Side-chain swaps in a nanobody against XisI

The target is the bacterial XisI protein: MDKLNQYQTIIQDLLLEHAKTKPAYGDIEVDVSFDAERHHYQIWHTGWLQKRWVHHCPMHFTIRNNKIWLLANSTEYDLAQELVEQGVPKQDIVLGFHPSYMRELSDYAVG

The starting nanobody, numbered sequentially along its chain, is: DVQLQASGGGSVQAGGSLRLSCVASQNVSKFLSLGWYRQVPGSQRERVALINNVMPIYAGSVEGRFTISRDNAKNSIYLQMNNLKPEDSAVYYCRAYNRQAYWGQGTQVTVSS

Predicted structure:
């Protein structure tokens, strides 16, 4: 099994597990959105919290050049470390929401 | 709460074999990954083997000699350790992971030269 398929499965399993938890307040739906052809894997929160429409993506991964790019994480979870806990080497993980100079300061890959 | 009970350690001569077992209090199919780690005094725990829904992953120092497996019907994970070397001596811990890590109590493996 090549890296692309391995990383896709790891990401999908991780997001499906996270999607089992709903926000404590509001009428908020939690959905996964998987595009296996273009390799975008997301969780979405949509719904009403009192008078406010909630529509945001707290978790977003993509795969580029056999590396996992973490594009969004607005949660308290350390999603990059969670990938490491599933066997992904740090050199195959990119904190995509950081500029390159910040990525050079971490143990994760620059690009 | 998840409880893990590791067993199967012991003393063996170099070149010998041991099989470690770990029984979980919950269905092991519910975890994102299962693994075996080892620790010698004064060092951090290191990952020896991990099994996820894709394939097993091994530390380079044990690849070809150790095999991780699981039995969902018995809620168990195993580590078959062949061609043991003195540097494999450590306390071995099983681990289950799903958002957080759950650890067994450890089982001592001692390999004599």
């Amino acid at each position: 099994m090549d890296k692309l398929n391995q990383y896709q499965t790891i990401i999908q399993d991780l997001l499906l597990e996270h999607a089992k938890t709903k926000p404590a307040y509001g009428d908020i739906e939690v959905d996964v959105s998987f595009d296996a052809e273009r390799h975008h894997y997301q969780i979405w929160h949509t719904g009403w919290l009192q008078k406010r429409w909630v529509h945001h993506c707290p978790m977003h991964f993509t795969i580029r050049n056999n590396k996992i790019w973490l594009l969004a994480n607005s949660t308290e979870y350390d999603l990059a470390q969670e990938l490491v806990e599933q066997g992904v080497p740090k050199q195959d993980i990119v904190l995509g929401f950081h500029p390159s100079y910040m990525r050079e300061l971490s143990d994760y890959a620059v690009g | 709460d998840v409880q893990l009970q590791a067993s199967g350690g012991g003393s063996v001569q170099a070149g010998g074999s041991l099989r470690l077992s770990c029984v979980a209090s919950q269905n092991v199919s519910k975890f994102l990954s299962l693994g075996w780690y080892r620790q010698v005094p004064g060092s951090q725990r290191e990952r020896v083997a991990l099994i996820n829904n894709v394939m097993p992953i091994y530390a380079g120092s044990v690849e070809g000699r150790f095999t991780i497996s699981r039995d969902n019907a018995k809620n168990s994970i195993y580590l078959q350790m062949n061609n043991l070397k003195p540097e494999d001596s450590a306390v071995y811990y099983c681990r289950a992971y799903n958002r957080q890590a759950y650890w067994g109590q450890g089982t001592q493996v001692t390999v004599s030269s």

All structures and binding outcomes here are computed predictions, not assay results.

The first design is L50T, in the binder's CDR2, where leucine rests against the target's Q86. The resulting binder is predicted to be far looser than the starting one, and the swap is dropped. No reliable pose emerges. Threonine is shorter and more polar, so it probably cannot cover the same surface.

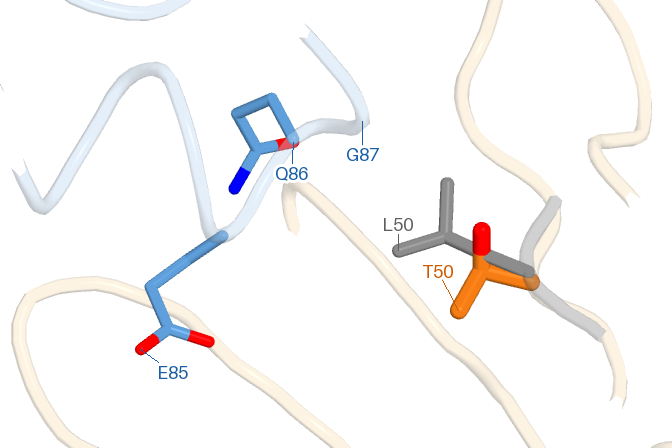
L50T laid onto the earlier pose near target E85, Q86 and G87, with the old side chain gray, the new one orange and target residues blue. The close-ups each come from a single predicted structure, whose polar contacts are dashed; the text follows the consensus of the predictions, so the two can differ.

Next is M55F, also in CDR2, where methionine only grazes target Q6. Predicted outcome: a gain of affinity, making this the running best. Phenylalanine lies against target Q6 and I10, and binder L50 now reaches target G87 too. A broad, rigid ring likely covers this helix face better than a flexible chain.

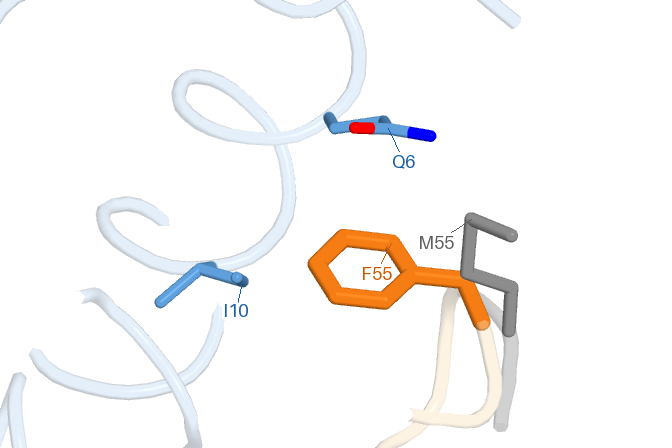
M55F with target Q6 and I10.

L50Y replaces the leucine that now touches target Q86 and G87. Predicted affinity falls steeply, with no dependable pose, so leucine stays. With both a smaller and a larger residue faring badly, the space may be closely fitted to leucine.

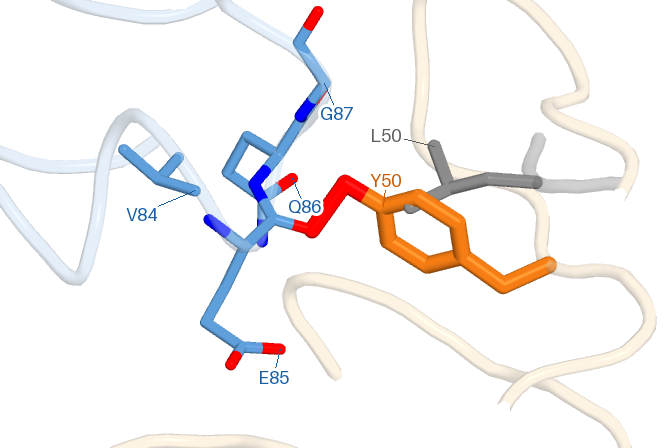
L50Y with target V84, E85, Q86 and G87.

N98S changes a CDR3 asparagine that leans on target E17 and hydrogen bonds to it. This binder is predicted to be about as tight as the running best, which stands. Serine still touches E17, but the hydrogen bond goes, as does binder L50's contact with target G87. Neither seems to be worth much.

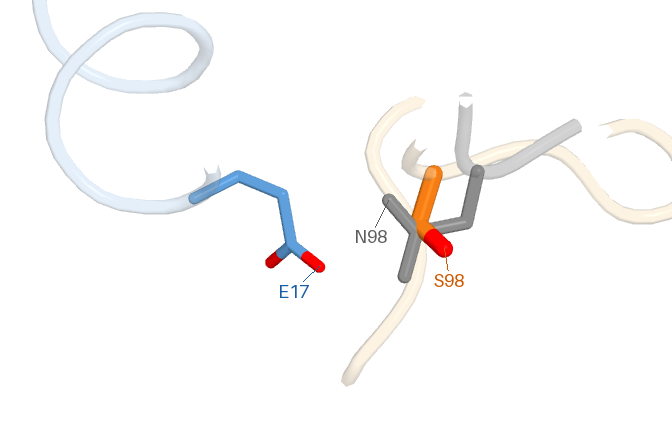
N98S with target E17.

For L32S, the outgoing CDR1 leucine sits against target D13, E17 and Q86. Predicted outcome: a large loss of affinity, so it is not kept. The complex has no trustworthy pose. Leucine spans separate helical stretches of the target, and a small polar serine presumably leaves a gap between them.

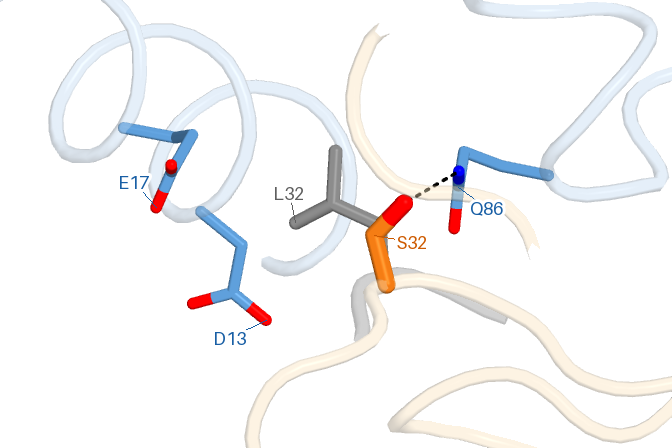
L32S with target D13, E17 and Q86.

L50P again takes the leucine off target Q86 and G87. Modelled affinity is much worse, the pose is uncertain, and leucine remains. Proline lacks leucine's reach, and by removing a backbone NH it may also disturb the strand leading into the CDR2 loop.

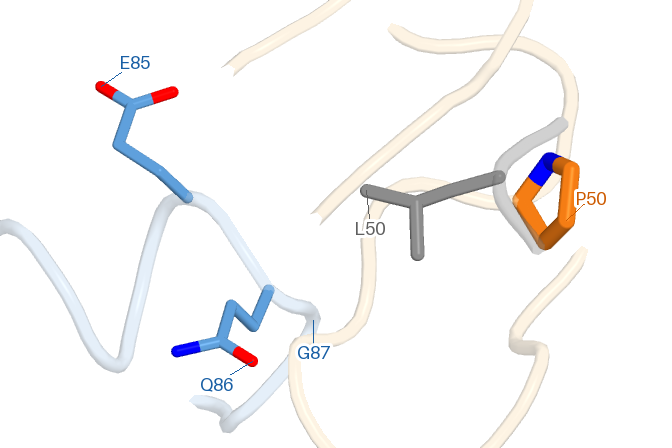
L50P laid onto the earlier pose near target E85, Q86 and G87.

S33G+R95M changes residues that both hold target E85: the CDR1 serine hydrogen bonds to its backbone, and the CDR3 arginine forms a salt bridge with it. The result is a far looser predicted binder with no settled pose, and it is discarded. Losing the hydroxyl and the positive charge plausibly releases E85, though the cost cannot be split between the swaps.

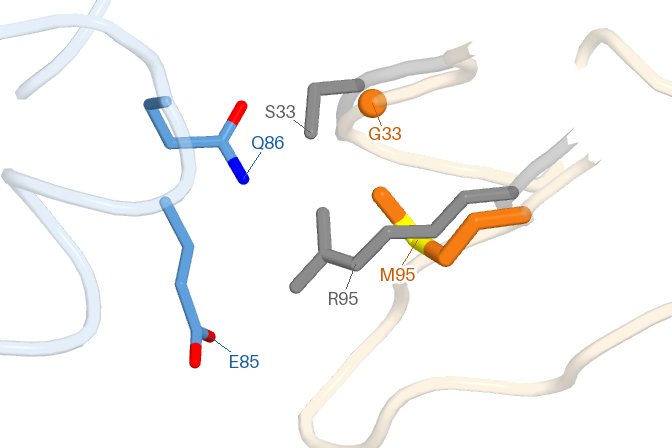
S33G+R95M with target E85 and Q86.

In F55N+Y97L, the outgoing phenylalanine covers target Q6 and I10, and the CDR3 tyrosine lies on target E85. Predicted outcome: a large loss, leaving the running best unchanged. No convincing pose is found. Removing aromatic surface at separate sites probably costs packing, but this design cannot say which matters more.

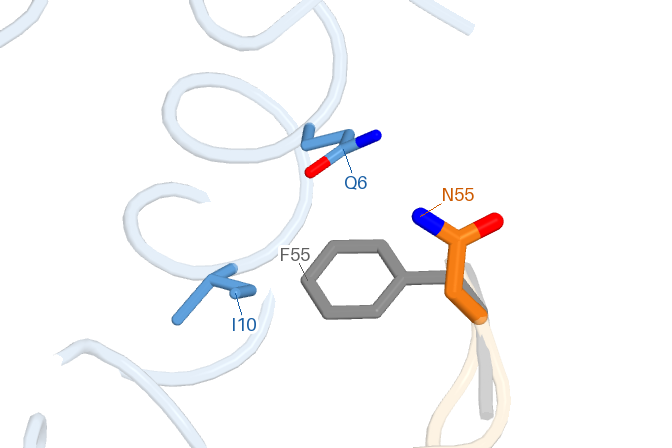
F55N with target Q6 and I10.

N53R+A101K replaces a CDR2 asparagine hydrogen bonded to target D13 and a CDR3 alanine with no lasting target contact. Predicted affinity improves greatly, and both swaps enter the running best. R53 forms a salt bridge with D13, and K101 forms one with target E85. Binder N52 and V54 also settle against target I10, and F55 reaches target Y7, while binder R99 gives up a hydrogen bond to target T21. Long, positive side chains likely suit this acidic surface, although neither swap can be credited alone.

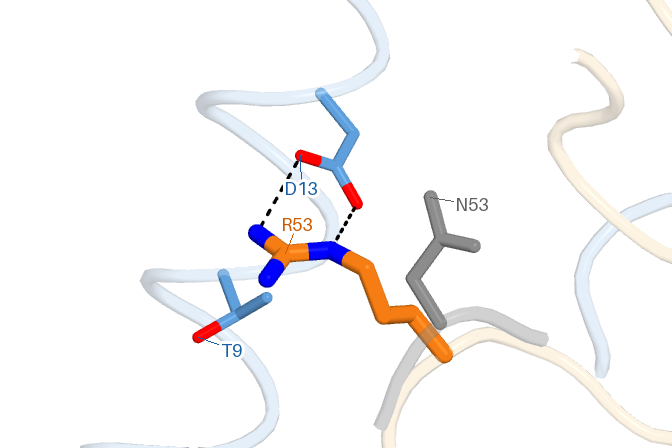
N53R with target T9 and D13.

With L32M+R99Y, the leucine starts on target D13, L14 and Q86, while the CDR3 arginine lies along target E17, H18 and Y77, hydrogen bonding to H18 and Y77. This binder is predicted to be much looser than the running best and is set aside. M32 trades D13 for E17, and Y99 touches E17, H18 and E82 without those hydrogen bonds. Binder R53 gains a salt bridge to E17, but N52 and V54 leave target I10. Either new shape could be shifting the fit.

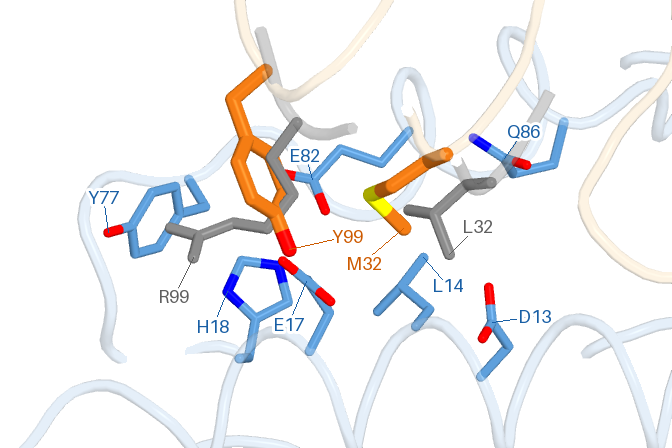
L32M+R99Y with target D13, L14, E17, H18, Y77, E82 and Q86.

R99G removes that same arginine from target E17, H18 and Y77. Predicted outcome: a loss of affinity, so arginine stays. Glycine makes no steady contact, neighbouring N98 lets go of E17, and binder V54 loses target I10. The side chain probably both covers the target and steadies CDR3.

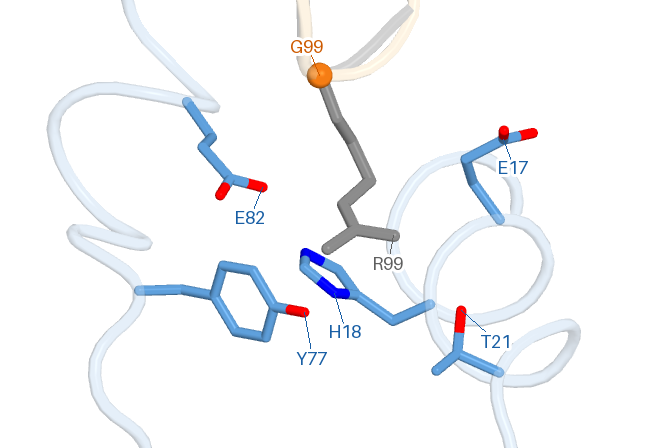
R99G with target E17, H18, T21, Y77 and E82.

Y97L on its own replaces the tyrosine lying across target E85 and Q86. Computed affinity worsens sharply, and the swap is dropped. Leucine keeps only E85, and the distant CDR2 loses contacts with target I10 and Y7, although binder R99 regains its bond to target T21. The tyrosine may help set the angle of the whole nanobody.

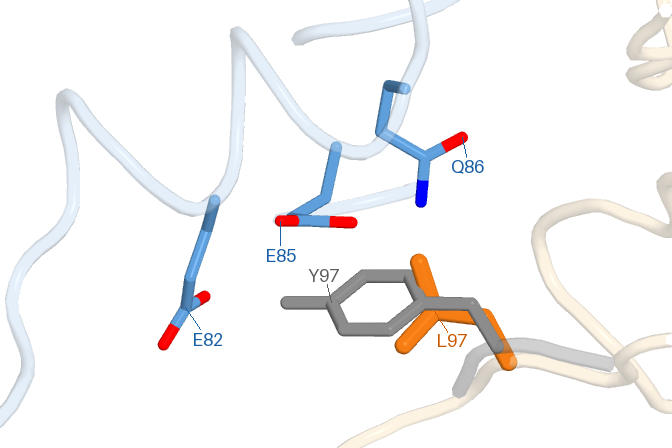
Y97L with target E82, E85 and Q86.

F55M restores methionine where phenylalanine now touches target Q6, Y7 and G87. The resulting binder is predicted to be far looser, so phenylalanine stays. Methionine reaches only Q6, binder V54 slips off target I10, and R99 loses its hydrogen bond to target H18. This supports the idea that the ring's breadth matters here.

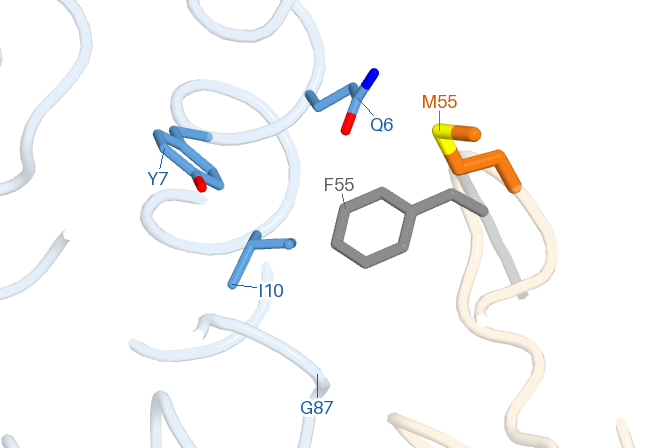
F55M with target Q6, Y7, I10 and G87.

L32S+R53N changes the leucine on target D13, L14 and Q86 and the arginine salt bridged to D13. Predicted outcome: a large loss, and neither is kept. S32 hydrogen bonds to Q86 but gives up the packing, N53 hardly reaches D13, and CDR2 loses contacts with target I10 and Y7. Since L32S was already costly alone, this does not reveal what R53 is worth.

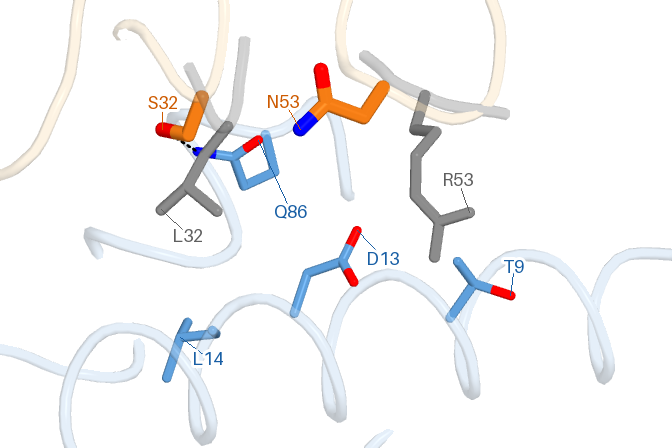
L32S+R53N with target T9, D13, L14 and Q86.

Y97H+R99N replaces the tyrosine on target E85 and Q86 and the arginine on target E17, H18 and Y77. Predicted affinity drops heavily, and the running best stands. H97 touches E85 and hydrogen bonds to Q86, N99 holds E17 only through a backbone hydrogen bond, and binder S33 switches its bond from E85 to Q86. The new polar contacts apparently cannot repay the lost coverage, with each swap's share unknown.

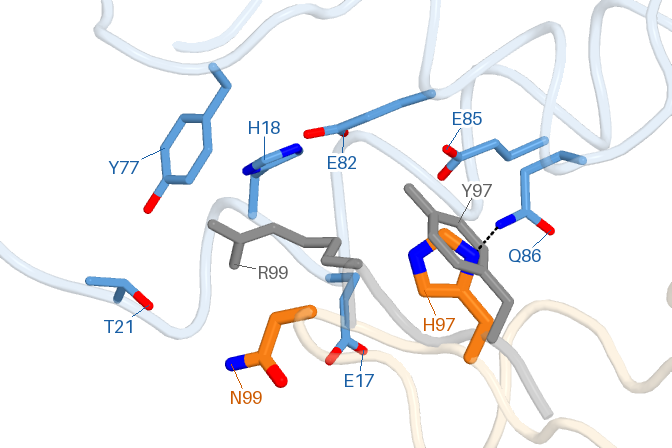
Y97H+R99N with target E17, H18, T21, Y77, E82, E85 and Q86.

I57V trims a CDR2 isoleucine resting on target G87. The resulting binder is predicted to be tighter and becomes the running best. Valine still touches G87, while binder F55 no longer does. The contacts do not explain the gain.

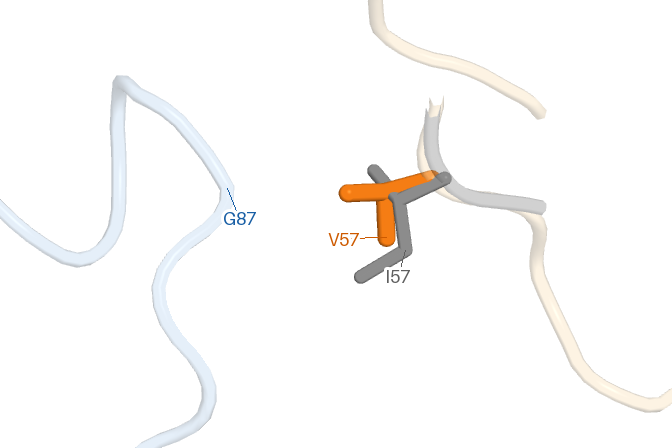
I57V with target G87.

R99M+Q100K changes the arginine on target E17, H18 and Y77 and an adjacent CDR3 glutamine with no steady target contact. Predicted outcome: about the same affinity, so the pair is not adopted. M99 lies against target L14, E17 and H18, K100 makes no lasting contact, and binder Y97 loses target Q86. A long, flexible chain at 99 may matter more than arginine's hydrogen bonds, though the added lysine could be compensating for the lost charge.

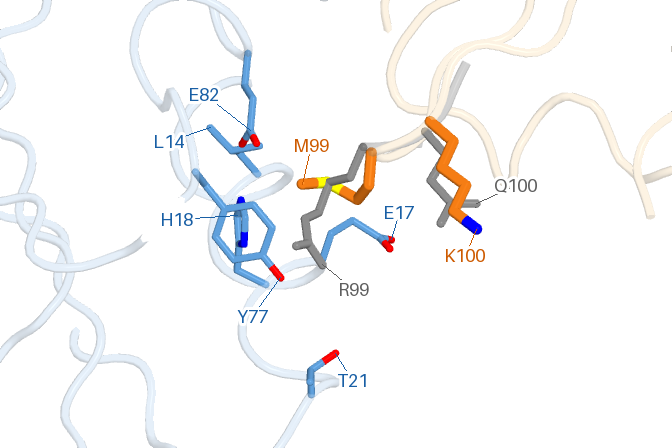
R99M+Q100K with target L14, E17, H18, T21, Y77 and E82.

The best design overall carries N53R+M55F+I57V+A101K, and it is predicted to bind far better than the start, with a confidently modelled interface. Its sequence is: DVQLQASGGGSVQAGGSLRLSCVASQNVSKFLSLGWYRQVPGSQRERVALINRVFPVYAGSVEGRFTISRDNAKNSIYLQMNNLKPEDSAVYYCRAYNRQKYWGQGTQVTVSS

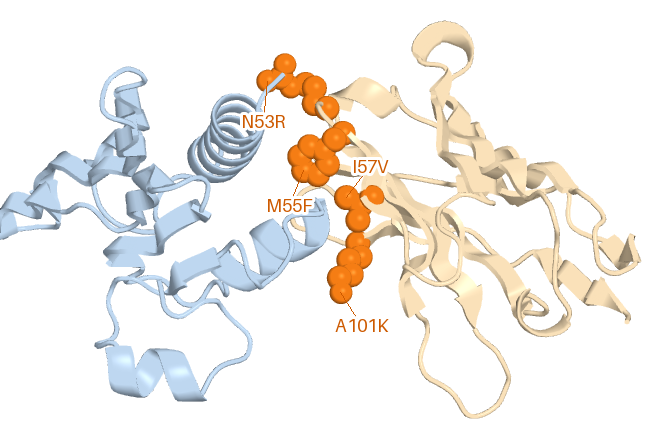
The whole final complex, with the target pale blue, the binder pale orange and side chains that differ from the start as orange spheres.

For this target, the predictions favor positive side chains facing its acidic helices: binder R53 at target D13, and R95 and K101 at target E85, though these were only tested in paired swaps. They also favor keeping hydrogen bonds to the target's backbone, from binder S33 to E85, R47 to V84 and N52 to Q86, the last two never varied.

For packing, the predictions favor leucine at binder 32 and 50 around target Q86, phenylalanine at 55 on target Q6 and Y7 with V54 nearby on I10, tyrosine at 97 across target E85 and Q86, and valine at 57 by target G87. Position 99 seems to want a long, flexible chain along target E17 and H18, while 98 tolerates serine. What they argue against is reshaping L50, shrinking L32, giving up the aromatic side chains at 55 or 97, or stripping 99 to glycine.